# Design review: a nanobody against a DUF937 protein

The starting design was a 117-residue nanobody against a DUF937 domain-containing protein from Alphaproteobacteria.

Target sequence: MSLLDGLKGALGGLVEQAQAQLLPELLSKALASTSLGSLQGLLEKLQASGLGPQVASWLGSGANQPVTAEQIEAALGDTIIGKIASTFNRSPDEVAGFLAAHLPTLINALSPNGTLQPHA

Starting design: QLQLVESGGGLVQAGGSLRLSCTASGSTYSMGWFRQGPGKEREFVAYIYVRSGDTYYADSVKGRFTISRDNAKNTLYLQMNSLKSEDTAVYYCAAQPTPGAADRRVWGKGTRVTVSS

This is the structural model for those sequences.
Amino acid sequence: MSLLDGLKGALGGLVEQAQAQLLPELLSKALASTSLGSLQGLLEKLQASGLGPQVASWLGSGANQPVTAEQIEAALGDTIIGKIASTFNRSPDEVAGFLAAHLPTLINALSPNGTLQPHA
Amino acid sequence: QLQLVESGGGLVQAGGSLRLSCTASGSTYSMGWFRQGPGKEREFVAYIYVRSGDTYYADSVKGRFTISRDNAKNTLYLQMNSLKSEDTAVYYCAAQPTPGAADRRVWGKGTRVTVSS
Repeated sequence: MSLLDGLKGALGGLVEQAQAQLLPELLSKALASTSLGSLQGLLEKLQASGLGPQVASWLGSGANQPVTAEQIEAALGDTIIGKIASTFNRSPDEVAGFLAAHLPTLINALSPNGTLQPHA
Repeated sequence: QLQLVESGGGLVQAGGSLRLSCTASGSTYSMGWFRQGPGKEREFVAYIYVRSGDTYYADSVKGRFTISRDNAKNTLYLQMNSLKSEDTAVYYCAAQPTPGAADRRVWGKGTRVTVSS
């Protein structure tokens, strides 16, 4: 089973919502249940955890630097990932991979002027 | 080579209880239970992080199922109470040997649970 197929099977609705650009609202709701509070709080946590270059690239106009599920899990920790997973009604071990796959593109789309903006 | 062996499945009447077990042959970062009902996709049931002991549950089983682990025996448990017919499924133990992507998750062969009404 490919990674994409596994994510579609376990997180099917989330993948479809990302394609329809509803992911910012769903992720923001999940983050509100955590100490991060918001997408901005998520970015600040990633920056504080050593992923500053990656976050900067997502906010910028150049190519997005990738991030791995291991890096996401290390940066956020089990508690935050678990609370996000509970809001999505999904297994925690799948959330880090989902964020790694989608967060760069999502943040880039939400920051046309280099800063994170509310989805219109 | 990490191996997972499940046991404890069976036939039980609605309202009853079962306890599933899963023994791991090596160290794990996290472990969980998934299930696949007739004609359905495999779905998340419960999850535990080995180091912290933190647990997480699917909405459909919260308050009825309890995941736990005996670290000395390297064994994962799922206590299933107040069973319903919709809990009928093959239950799979899964583990991540290291942090990261779910595509490195190791699976057991599964144990069948049938809940009769």

No binder here was made or tested; all structures and binding effects are predictions. Residues are numbered sequentially along each chain, not by an antibody scheme.

The binder's F34, F44, Y47, Y49 and Y56 formed an aromatic face around target S91 and P92. Acidic target residues flanked this patch: binder Y29 hydrogen-bonded to E73 and D78, while R104 formed a salt bridge with E70, and R105 with D93 and E94.

## P99K

Our model suggested that P99K enhanced recognition of the target. The proline had grazed target E70 and E73, and the lysine only grazed E73. Binder Q96 left target D93 to hydrogen-bond with E73, while Y29 lost its bond and packing there. Positive charge may have suited this acidic surface. The variant became the current lead.

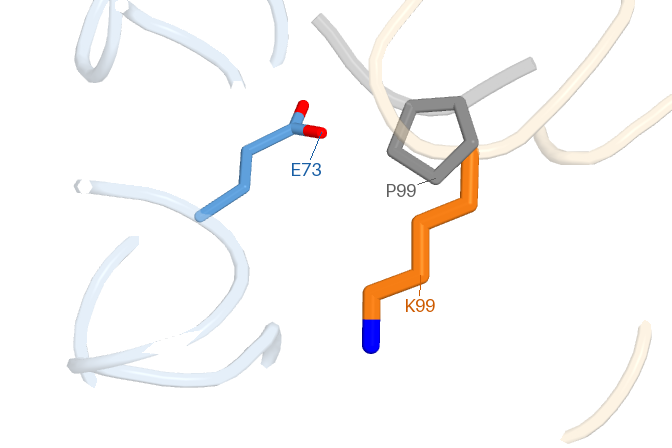
P99K beside target E73, with the old side chain gray, the new one orange and target residues blue. These views use one predicted model apiece and draw its polar contacts as dashes; the text follows the consensus of the predictions, so the two can differ.

## A101G

As for A101G, predicted binding ended up far worse. The alanine had only brushed target E73, yet the variant could not be placed reliably. So light a contact did not explain the loss.

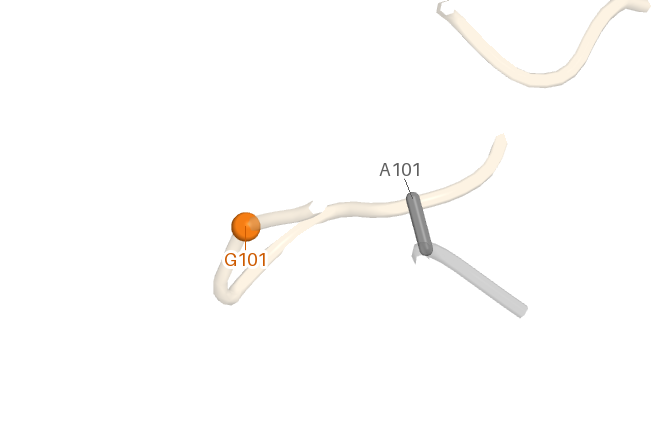
A101G laid onto the earlier design's pose, with no target residue close enough to draw.

## Y56Q

Y56Q severely hurt predicted binding. The tyrosine had rested against target G82 and P92, and glutamine left no dependable binding arrangement. A flexible polar chain probably covered that surface less well than a flat ring.

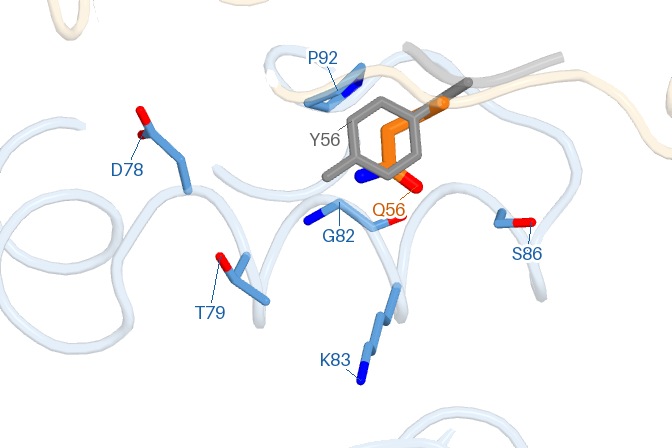
Y56Q with target residues including D78, G82 and P92.

## Y56A

The model suggested that Y56A greatly hindered recognition. It found no convincing fit, plausibly because a methyl group could not span target G82 and P92 as the ring had.

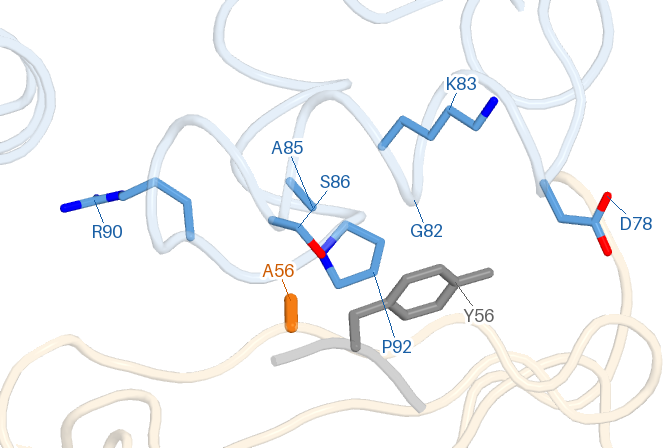
Y56A with target residues including G82, A85 and P92.

## Y47D

With Y47D, the binder was expected to bind far worse. The tyrosine had lain against target P92 and D93 and hydrogen-bonded to D93; the variant's placement was uncertain. Aspartate likely sacrificed that packing and brought like charges together.

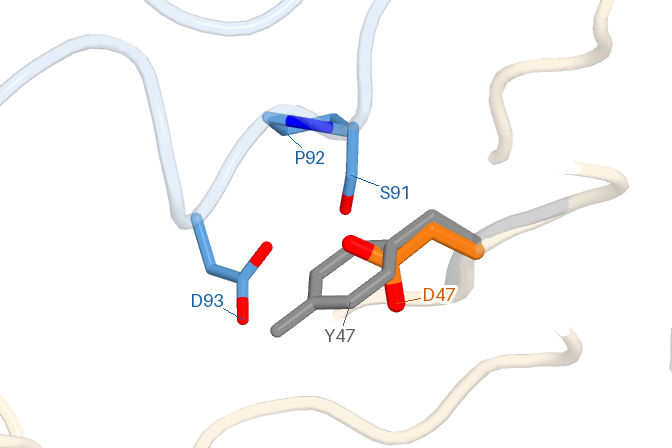
Y47D laid onto the earlier design's pose, beside target S91, P92 and D93.

## Y56F

Y56F hurt modelled binding. Phenylalanine kept the packing against target G82 and P92, which may explain why it cost less than glutamine or alanine. The hydroxyl seemed to matter too, though the contacts did not show why: its hydrogen bond to the target D78 backbone appeared in the starting design but not in the current lead.

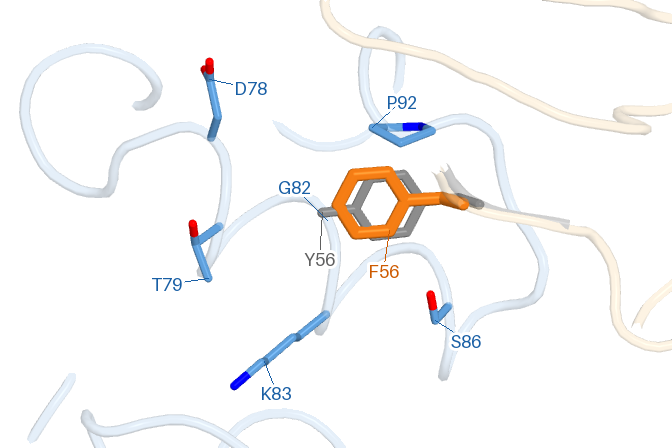
Y56F with target residues including D78, G82 and P92.

## R105N

Our model suggested that R105N strongly hindered recognition. The arginine had formed salt bridges with target D93 and E94 and leaned on E94. No credible complex emerged with asparagine, which presumably lacked the necessary charge and reach.

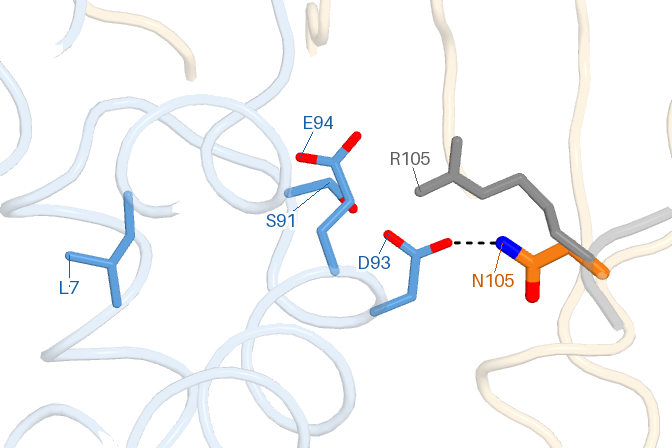
R105N with target L7, S91, D93 and E94.

## Y56N

As for Y56N, computed binding ended up much weaker. Without the ring over target G82 and P92, the model could not settle on a position for the binder, again suggesting that an amide was no substitute for aromatic surface.

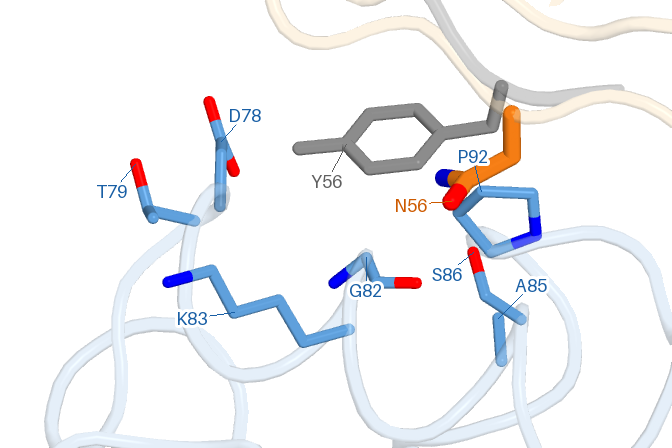
Y56N laid onto the earlier design's pose, near target residues including G82 and P92.

## Y49W

Y49W badly hurt predicted binding. The tyrosine had fitted against target D78 and P92, whereas tryptophan gave no trustworthy placement. Being aromatic was not enough, perhaps because the larger ring crowded the site.

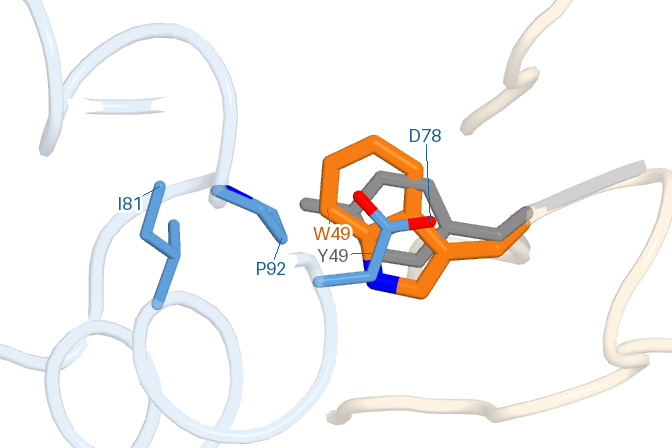
Y49W with target D78, I81 and P92.

## A102R

The model suggested that A102R hindered recognition. The alanine had lightly touched target E73 and D93. Arginine found no lasting partner, and binder Q96 lost its hydrogen bond to E73. Its bulk may have outweighed any attraction to the acidic surface.

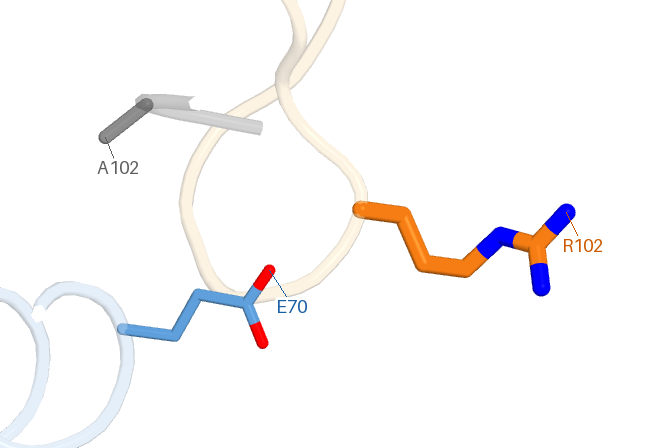
A102R near target E70, with the old binder laid onto the new pose.

## Q96N

With Q96N, the binder ended up binding better in the prediction. Glutamine had hydrogen-bonded to target E73; asparagine instead bonded to and packed against D93. Binder A102 settled against target D93 and E94, although Y47 lost its hydrogen bond to D93. The shorter amide may have let the binder's loop sit closer. This variant, carrying P99K and Q96N, became the current lead.

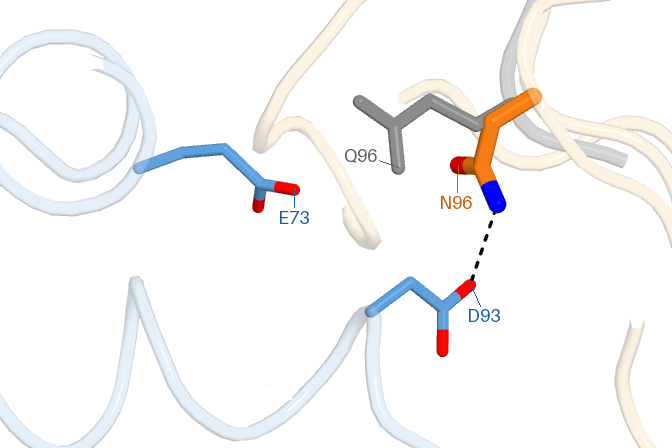
Q96N with target E73 and D93.

## Y47E

Y47E sharply reduced expected binding. The tyrosine had still covered target P92 and D93, and glutamate yielded no reliable complex. As with aspartate, the likely causes were the missing ring and repulsion from D93.

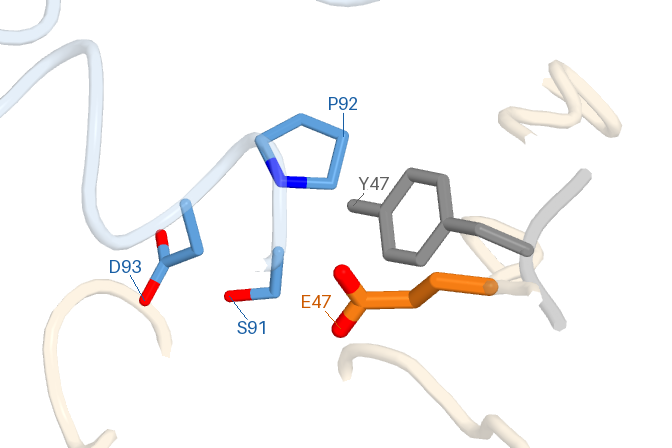
Y47E with target S91, P92 and D93.

## G100K

Our model suggested that G100K greatly hindered recognition. The glycine had skimmed target A69, E70 and E73, and the variant's position was unresolved. Despite its complementary charge, lysine may have lacked room beside that helix or strained the binder's loop.

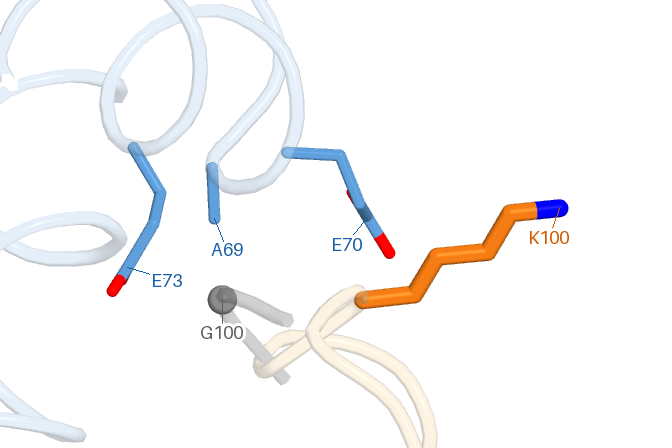
G100K laid onto the earlier design's pose, beside target A69, E70 and E73.

## Y29H

As for Y29H, predicted binding ended up worse. The tyrosine had hydrogen-bonded to and rested on target D78, while histidine merely brushed E73. The shorter side chain probably could not reach D78.

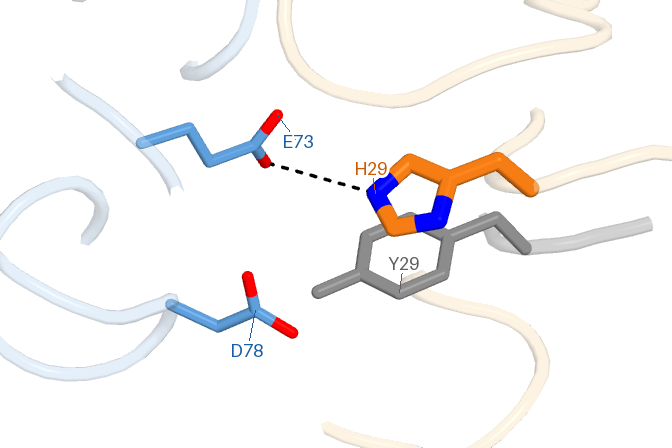
Y29H with target E73 and D78.

## A101G

A101G, now made alongside Q96N, helped predicted binding. The alanine had held no persistent contact, but glycine's backbone hydrogen-bonded to target E73. Binder A102 gained a backbone-to-backbone hydrogen bond with target D93, while R105 stopped packing against E94.

The same replacement had fared far worse earlier, and the two backgrounds differed only by Q96N. Glycine's flexibility may have become useful once N96 anchored the loop on target D93. The variant became the current lead.

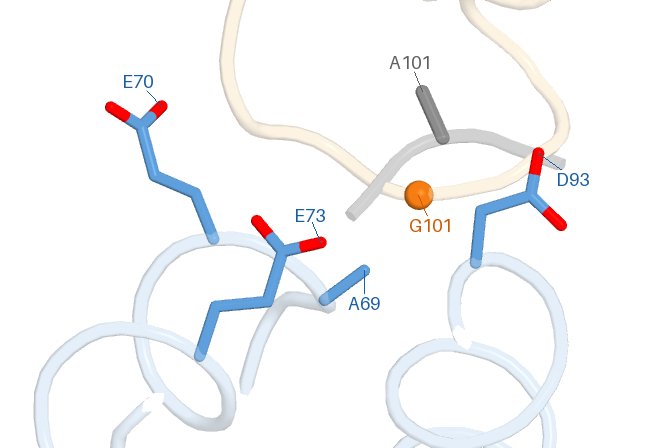
A101G with target A69, E70, E73 and D93.

## R105S

The model suggested that R105S severely hindered recognition. Arginine had paired with target D93 and E94, and serine left no well-defined complex. Like the asparagine variant, this pointed to a need for a long, positive side chain.

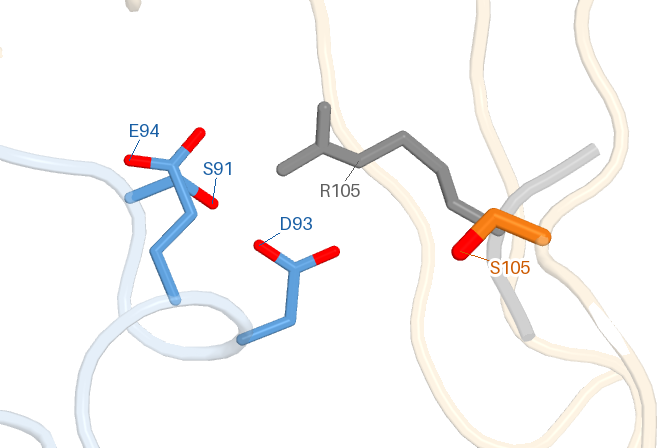
R105S laid onto the earlier design's pose, beside target S91, D93 and E94.

## R104G

With R104G, the binder was predicted to bind about as well as before. The arginine's original salt bridge to target E70 had already faded to a glancing contact, and glycine made no consistent contact, so there was apparently little to lose. The replacement was not carried forward.

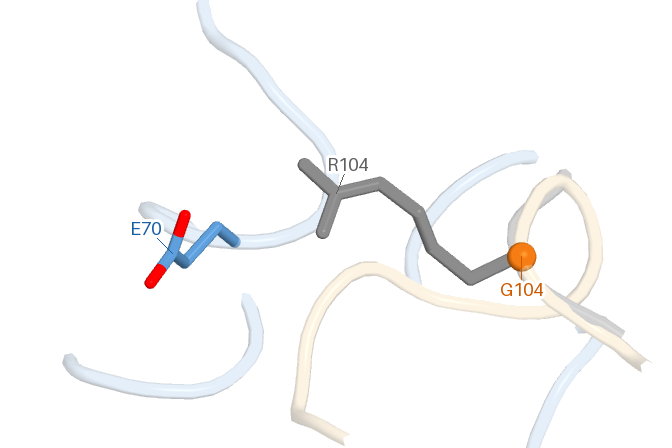
R104G with target E70.

## The final design: P99K, Q96N and A101G

The best design carried these three replacements. Its predicted binding was far better than the starting design's, with moderate confidence in the modelled interface.

Final design: QLQLVESGGGLVQAGGSLRLSCTASGSTYSMGWFRQGPGKEREFVAYIYVRSGDTYYADSVKGRFTISRDNAKNTLYLQMNSLKSEDTAVYYCAANPTKGGADRRVWGKGTRVTVSS

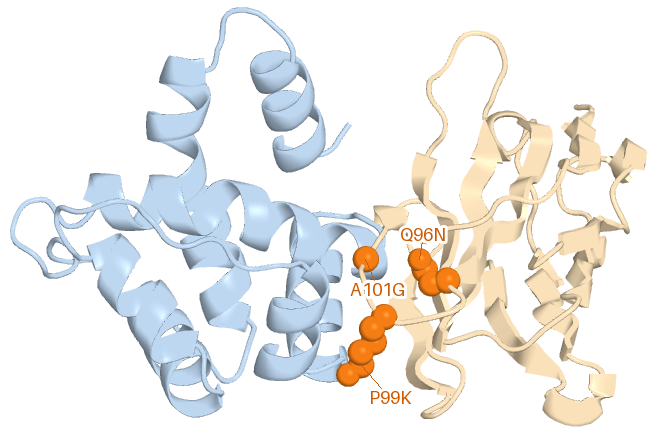
The final complex, with the target pale blue, the binder pale orange and side chains that differ from the start as orange spheres.

## What this target wants from a binder

The predictions favored an aromatic face around target P92, with tyrosines at binder positions 47, 49 and 56. Binder F34, F44 and D59 also contacted the adjoining target loop, N89 to S91, but were never varied.

At the acidic flanks, they favored binder Y29 reaching target D78 and binder R105 pairing with D93 and E94. The binder's long loop did best with compact residues: N96 against target D93, A102 against D93 and E94, and glycines at 100 and 101 offering backbone hydrogen bonds to E73. G101 helped only with N96 present, so a rejected replacement can merit another try after a nearby change.

The predictions disfavored acids at binder position 47, tryptophan at 49, histidine at 29, short neutral residues at 105 and every replacement tried at 56, especially those without a ring. Positive charge depended on position: it was favored at 99 and 105 and dispensable at 104, while long cationic side chains at 100 and 102 weakened predicted binding.